A nanobody against a Streptomyces acyl carrier protein

The starting design was a 121-residue nanobody that sat with its CDR loops against the helices and an adjoining loop of an acyl carrier protein from Streptomyces cellostaticus. All structures and binding effects here were computed, not measured in a lab.

Target sequence: MSVDNVEQPCWDEKFDSVLRQILPELPAVTPEIWDRELRALGLNSVKMVELLLRLETAYGTTLFDDDLDHRHFSTPRTMWDFVARRVNLDAAK

Starting nanobody: QVQLVESGGGSVQAGGSLRLSCAASGYTDGIVLMAWFRQAPGKGDERVAVILPRASRTNYADSVKGRFTISQDNAKNTVYLQMNSLKPEDTALYYCASSFDLFSLNDYDNWGQGTQVTVSS

Modelled complex:
């Protein structure tokens, strides 16, 4: 019986690839990094702008719009949740 | 230290246009975000437009979308707010803000003192 049900990657491979382009020294994806502050992982505001633009290109969506909220930029998990929500909204069109 | 000075406010008839300027001086190298806010009498602050200068990306409040345009002159460290089709409800003190940080969109590092815009019927 597992203490954790399944260690599941929080995000897909595309998100992981883009994140590592911006943060090439990011540790292996484990539960310890999912909720770590992005600033503590080395993401400054200049790199955040680059990250947003690369994510928009990778997913074919718009992230910098009316729903721009600092909570989306707190951790890798919250940023992934934001991207996934925007992709779902675009698919429902 | 960054100093922000607004200009271009004034009085105009409804349907008219104004262009506001916000000049930044001092240590501006780290600015990643600039915004225009307004405060109408008896109301709280409203963020009307945002620009990411390094990416030339913009965002607008629904109340001004299609009527206002934020832009930047990178060589002059100046942002502009072009306001067209002005309405009496656009009457407010307009002020700019800058931030070195994308992690707090309403907790800006520097604020201007503002320029008054008055739109009469």
């Amino acid at each position: 019986m597992s203490v954790d049900n399944v260690e599941q990657p929080c995000w897909d491979e595309k998100f992981d690839s883009v994140l590592r382009q911006i943060l090439p020294e990011l540790p292996a994806v484990t539960p310890e990094i999912w909720d770590r502050e992005l600033r503590a992982l080395g993401l400054n505001s200049v790199k955040m702008v680059e990250l947003l633009l690369r994510l928009e290109t990778a997913y074919g969506t718009t992230l910098f719009d009316d729903d721009l909220d600092h909570r989306h930029f707190s951790t890798p998990r919250t940023m992934w949740d934001f991207v996934a929500r925007r992709v779902n909204l675009d698919a429902a069109k | 230290q960054v100093q922000l000075v607004e200009s271009g406010g004034g009085s105009v008839q409804a349907g008219g246009s104004l262009r506001l300027s916000c000049a930044a001086s001092g240590y501006t190298d780290g600015i990643v975000l600039m915004a225009w806010f307004r405060q109408a009498p008896g109301k709280g602050d409203e963020r009307v437009a945002v620009i990411l200068p390094r990416a030339s990306r913009t965002n607008y409040a629904d109340s001004v979308k299609g009527r206002f345009t934020i832009s930047q002159d990178n060589a002059k460290n100046t942002v502009y707010l072009q306001m067209n089709s002005l309405k009496p409800e656009d009457t407010a003190l307009y002020y700019c803000a800058s931030s070195f940080d994308l992690f707090s969109l309403n907790d800006y590092d520097n604020w201007g003192q503002g320029t008054q815009v008055t739109v009469s019927s």

Numbering is sequential along each chain. The binder's CDR1 touched target Ser45 and Val46, CDR2 gathered around Leu53 and Phe64, and CDR3 reached from Arg39 across Met48 and Val49 to Leu68. Below, mutated residues are the binder's and their partners are the target's. The baseline is the best design so far.

The first design changed valine 32 to leucine, serine 104 to glutamate and leucine 105 to phenylalanine. Val32 had rested on Ser45 and Val46, Ser104 had grazed His70, and Leu105 had lain against Leu68 and Asp69. With these introduced, predicted affinity held about steady. The variant could not be placed reliably, so the tie said little, and the baseline stayed.

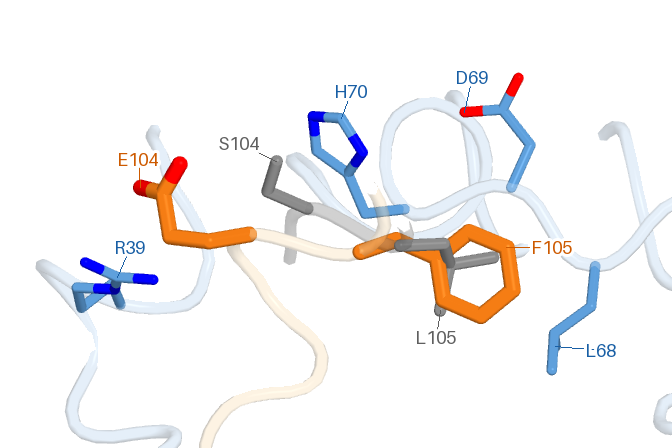
Leucine 105 to phenylalanine and serine 104 to glutamate near target Leu68, Asp69 and His70, with old side chains gray, new ones orange and target residues blue. Dashes in these pictures mark polar contacts in a single prediction; the discussion ignores those that don't recur across predictions.

Next came aspartate 101 to methionine, at a CDR3 position that had formed a salt bridge with Arg39. Predicted binding improved greatly, and this became the baseline. Met101 only brushed Arg39 and Ser45, but the interface rearranged: binder Leu33 reached Phe64, binder Leu52 reached Val49, and framework Arg47 paired with Asp66, while binder Leu102 lost its backbone hydrogen bond to Ser45. Shedding a negative charge against this acidic target may have been worth more than the salt bridge.

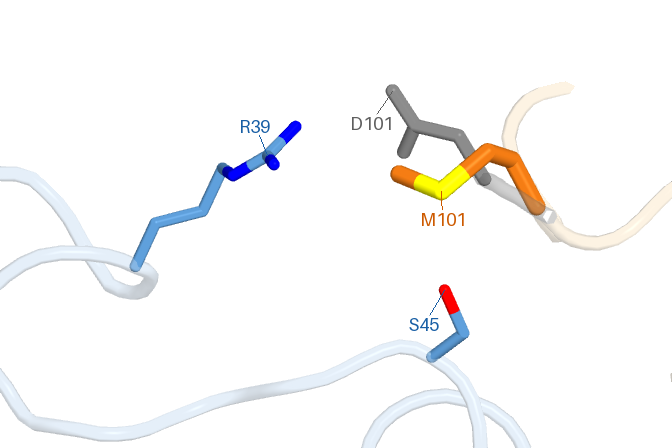
Aspartate 101 to methionine beside target Arg39 and Ser45.

Leucine 105, which now lay against Phe64 and Asp65, was then changed to arginine. Carrying this mutation, the binder was predicted to attach far less firmly, and it was dropped. No trustworthy pose emerged. Despite the nearby aspartates, a charged side chain was probably a poor substitute for leucine against the Phe64 ring.

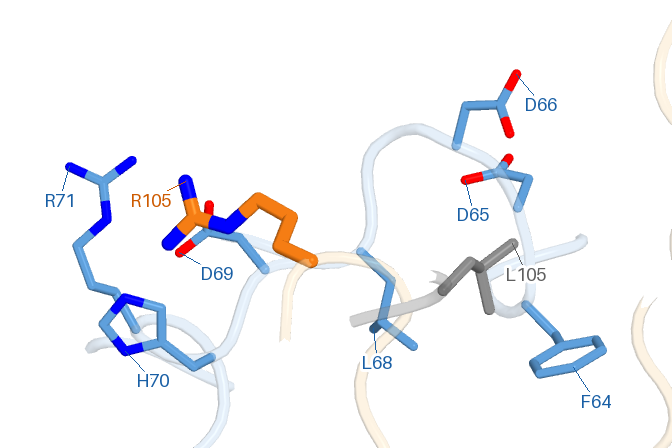
Leucine 105 to arginine, overlaid on the earlier pose, near target Phe64, Asp65, Asp66 and Leu68.

Another design combined leucine 52 to glutamine, phenylalanine 100 to valine and leucine 105 to tyrosine. Leu52 had touched Val49, Leu53 and Phe64, Phe100 had hydrogen bonded to Ser45 through its backbone, and Leu105 had met Phe64 and Asp65. The modelled association seemed to deteriorate, leaving the baseline in place. Val100 kept the backbone bond, and Tyr105 added Asp66 to leucine's partners. Gln52 hydrogen bonded to the Phe64 backbone but let go of Val49 and Leu53. That lost nonpolar contact was a plausible cause, though not an isolated one.

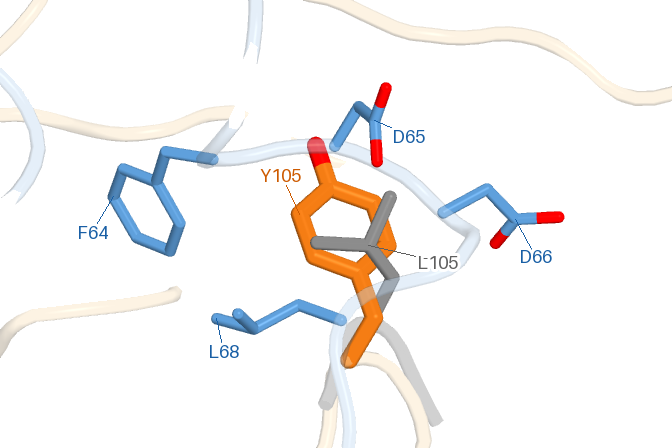
Leucine 105 to tyrosine with target Phe64, Asp65, Asp66 and Leu68.

In CDR2, valine 50 to alanine was paired with arginine 57 to tyrosine. Both old residues had touched Phe64, and Arg57 had also leaned on Leu53 and formed a salt bridge with Glu56. Predicted affinity fell, and neither mutation was kept. Ala50 hardly reached Phe64, while Tyr57 retained arginine's neighbours without the charge pairing. Either loss could have been responsible.

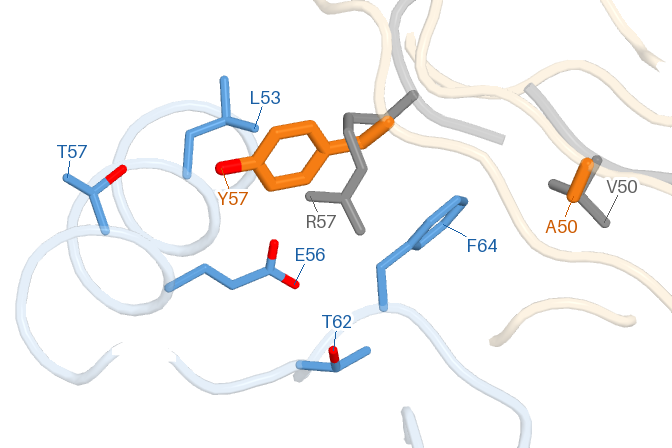
Arginine 57 to tyrosine and valine 50 to alanine near target Leu53, Glu56 and Phe64.

Leucine 33 to alanine came with leucine 105 to isoleucine. Both leucines had contacted Phe64, and Leu105 also Asp65. Computed binding deteriorated sharply, so the baseline stood. With no dependable pose, there were no new contacts to read. Shortening one side chain and moving the branch point of the other may have spoiled the fit around Phe64.

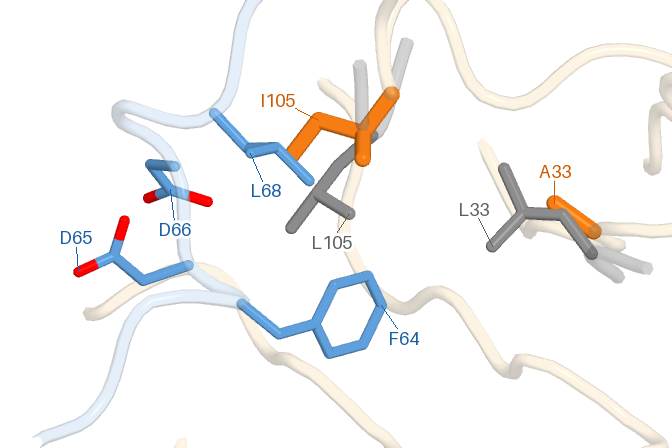
Leucine 105 to isoleucine and leucine 33 to alanine near target Phe64, Asp65 and Leu68.

Phenylalanine 100 to arginine altered the residue whose backbone bonded to Ser45. The binder was expected to attach about as firmly as before, and the baseline kept its phenylalanine. Arg100 made the same bond, which suggested that the main chain did the work here.

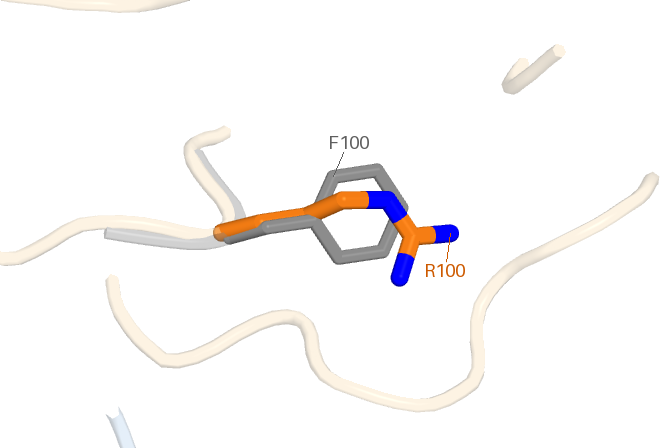
Phenylalanine 100 to arginine, with no target residue close enough to draw.

Then methionine 101 to glutamine was combined with phenylalanine 103 to leucine. Met101 had skimmed Arg39 and Ser45, while Phe103 had rested on His70 and shared a backbone-to-backbone hydrogen bond with it. The modelled association seemed to improve, and both mutations entered the baseline. Gln101 just grazed Ser45, Leu103 kept both interactions with His70, and binder Val32 regained Val46. These small shifts did not clearly explain the gain or say which mutation earned it.

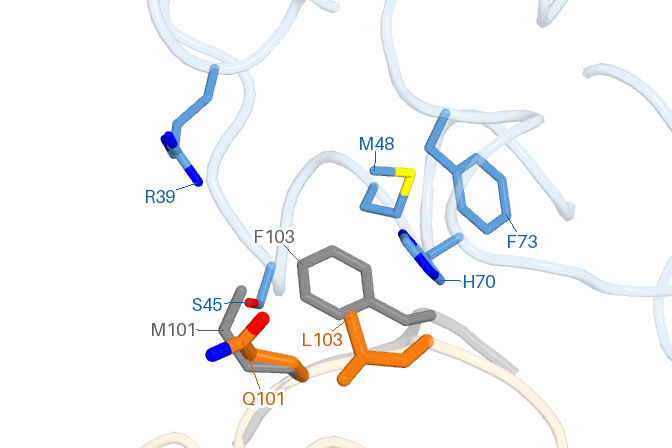
Phenylalanine 103 to leucine and methionine 101 to glutamine near target Arg39, Ser45 and His70.

Leucine 105 to lysine again replaced the side chain lying against Phe64 and Asp65. With lysine introduced, predicted affinity fell steeply, and the leucine stayed. Lys105 found no lasting partner, and binder Leu103 lost its backbone bond to His70. Leucine probably anchored this stretch of CDR3 in a way that a flexible, charged chain could not.

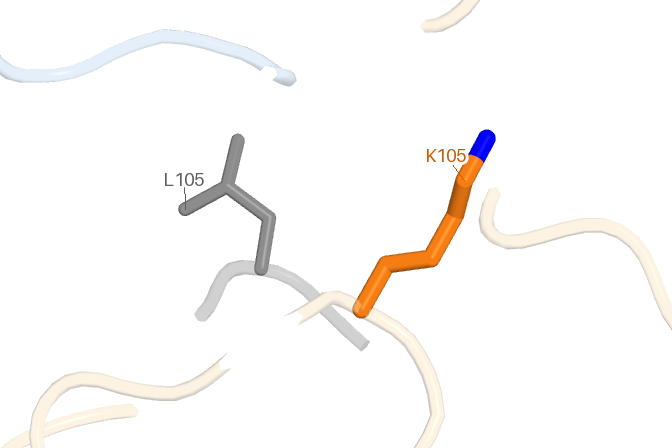
Leucine 105 to lysine, with the old binder overlaid on the new pose and no target residue close enough to draw.

Back in CDR2, one design changed arginine 54 to isoleucine, alanine 55 to glycine and asparagine 59 to valine. Arg54 had touched Val46, Ala55 had brushed Leu53, and Asn59 had lain on Phe64 and hydrogen bonded to its backbone. Predicted binding improved, and all three were carried forward. Ile54 covered both Val46 and Val49, Gly55 still only brushed Leu53, and Val59 stayed on Phe64 without the bond. Binder Leu105 gained Leu68, while binder Leu33 and Val50 left Phe64. Matching nonpolar side chains to a nonpolar surface likely helped, though the credit could not be divided.

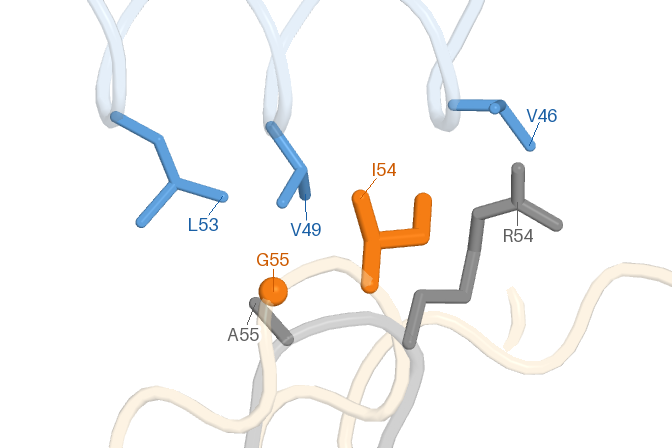
Arginine 54 to isoleucine and alanine 55 to glycine beside target Val46, Val49 and Leu53.

Isoleucine 54 to glutamine and leucine 103 to glycine followed, at the residues holding the two valines and His70, respectively. Carrying these, the binder was predicted to attach less firmly, and both were discarded. Gln54 traded Val46 for Leu53 while keeping Val49. Gly103 lost the backbone bond and made only glancing contacts around His70. A polar group on the valine patch or a looser CDR3 could each have cost something.

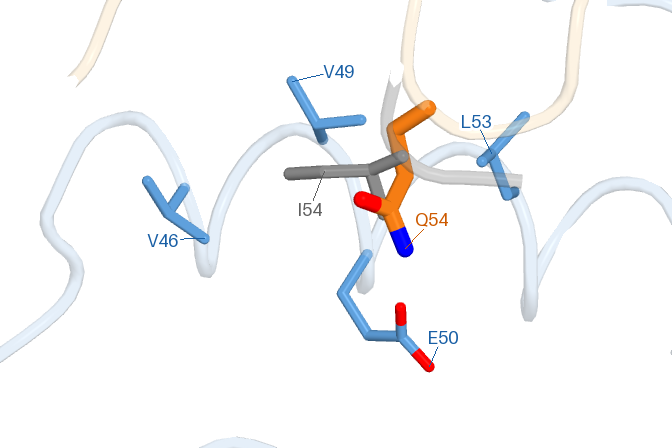
Isoleucine 54 to glutamine with target Val46, Val49, Glu50 and Leu53.

A CDR3 design changed phenylalanine 100 to valine, leucine 102 to phenylalanine and leucine 105 to glycine. Phe100 had bonded to Ser45, Leu102 had sat against Val49 and Leu68, and Leu105 against Phe64, Asp65 and Leu68. The modelled association seemed to deteriorate badly, and the baseline was retained. Val100 kept its bond, and Phe102 added Met48, Leu52 and Phe73. However, Gly105 had no stable contact, and the backbone bond to His70 disappeared. Losing the anchor at 105 may have outweighed the wider contacts at 102.

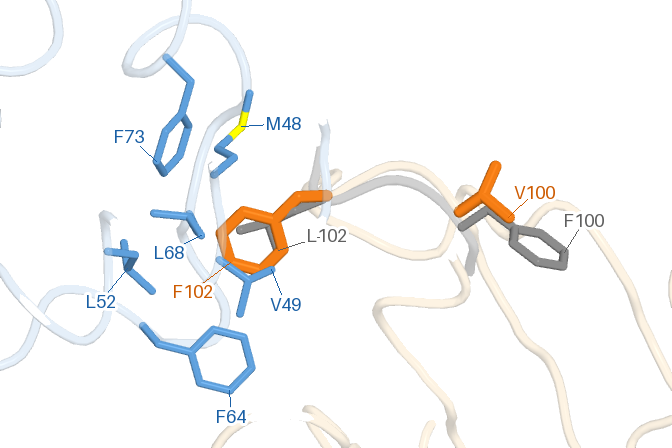
Leucine 102 to phenylalanine and phenylalanine 100 to valine, with target Met48, Val49, Leu52, Leu68 and Phe73.

Isoleucine 54 to tryptophan was tried with leucine 105 to arginine. Ile54 had covered Val46 and Val49, and Leu105 had met Phe64, Asp65 and Leu68. Predicted affinity dropped a long way, so neither was adopted. The model settled on no reliable pose. Arg105 alone had done similar damage earlier, so little could be inferred about the tryptophan.

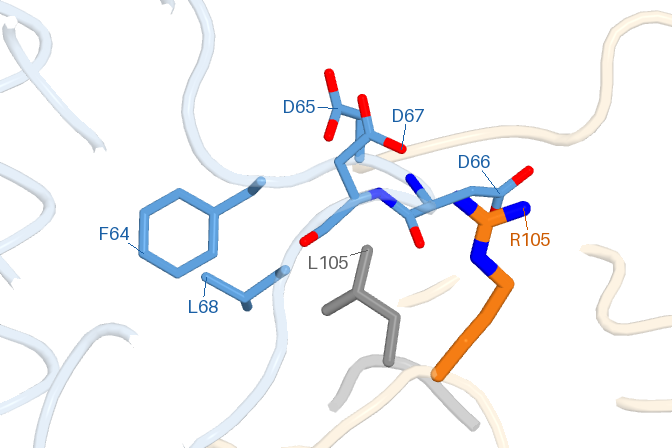
Leucine 105 to arginine, overlaid on the earlier pose, near target Phe64, Asp65 and Leu68.

Serine 104 to glycine changed a residue that only grazed Leu68. Computed binding deteriorated greatly, and the serine was kept. Gly104 grazed Leu68 too, but binder Ile54 lost Val46 and binder Leu102 lost Val49. The contact at 104 did not explain so large a drop. Glycine's extra backbone freedom may have unsettled the loop.

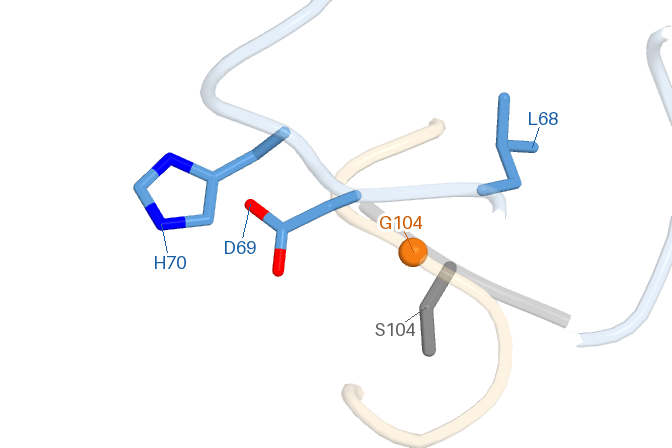
Serine 104 to glycine near target Leu68, Asp69 and His70.

Valine 59 to isoleucine was paired with leucine 102 to tryptophan. Val59 had rested on Phe64, and Leu102 on Val49 and Leu68. The binder was expected to attach far less firmly, and the baseline held. Ile59 added Asp65, but Trp102 left both of leucine's partners for His70, and the binder's contacts with Val46 were lost. The tryptophan was perhaps too bulky for the site, although it was not tested alone.

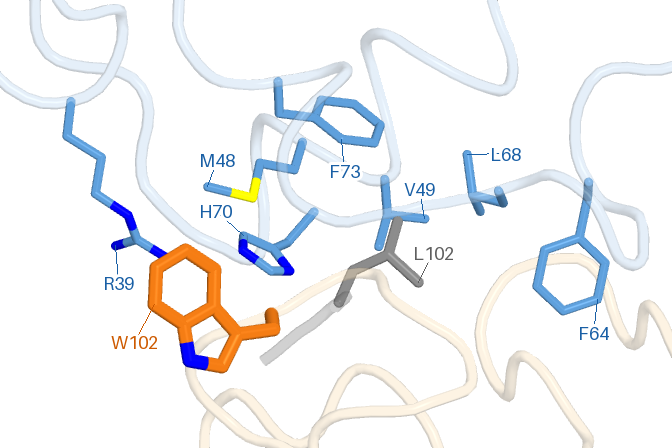
Leucine 102 to tryptophan among target Met48, Val49, Leu68, His70 and Phe73.

Leucine 103 to glutamine replaced the residue that lay against His70 and bonded to its backbone. The modelled association seemed to hold, and the baseline was unchanged. Gln103 preserved both interactions, suggesting that backbone position mattered more here than side-chain polarity.

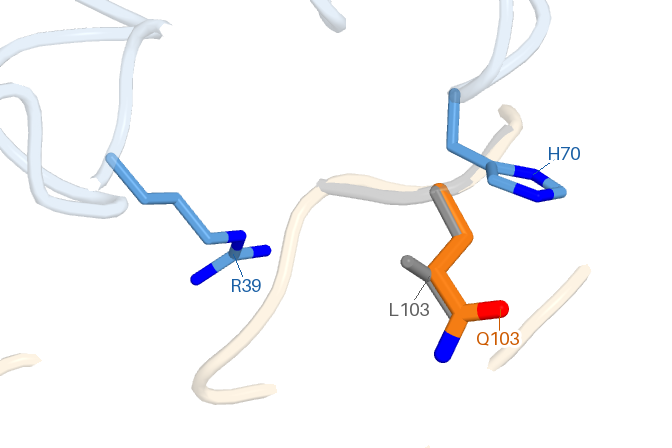
Leucine 103 to glutamine near target Arg39 and His70.

The best design overall was the one that introduced Ile54, Gly55 and Val59 on top of Gln101 and Leu103. It was predicted to bind far better than the start, with a confidently modelled interface.

Final nanobody: QVQLVESGGGSVQAGGSLRLSCAASGYTDGIVLMAWFRQAPGKGDERVAVILPIGSRTVYADSVKGRFTISQDNAKNTVYLQMNSLKPEDTALYYCASSFQLLSLNDYDNWGQGTQVTVSS

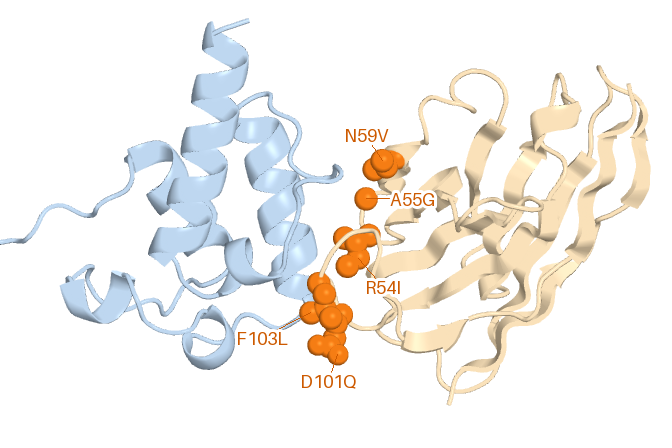
The final complex, with the target pale blue, the binder pale orange and side chains that differ from the start as orange spheres.

For this target, the predictions favor moderately sized nonpolar side chains over the patch formed by its Val46, Val49, Phe64 and Leu68, supplied by binder Val32, Leu52, Ile54, Val59, Leu102 and especially Leu105. Binder Arg47 and Arg57 complement that patch by pairing with target Asp66 and Glu56. Binder positions 100 and 103 contribute backbone hydrogen bonds to target Ser45 and His70 and tolerate quite different side chains, while 101 does better uncharged than as aspartate. The predictions argue against a positive charge at 105 or glycine at 104. Less certainly, since these came with other mutations, they also disfavor glycine at 103 or 105, glutamine at 52 or 54, and tryptophan at 102.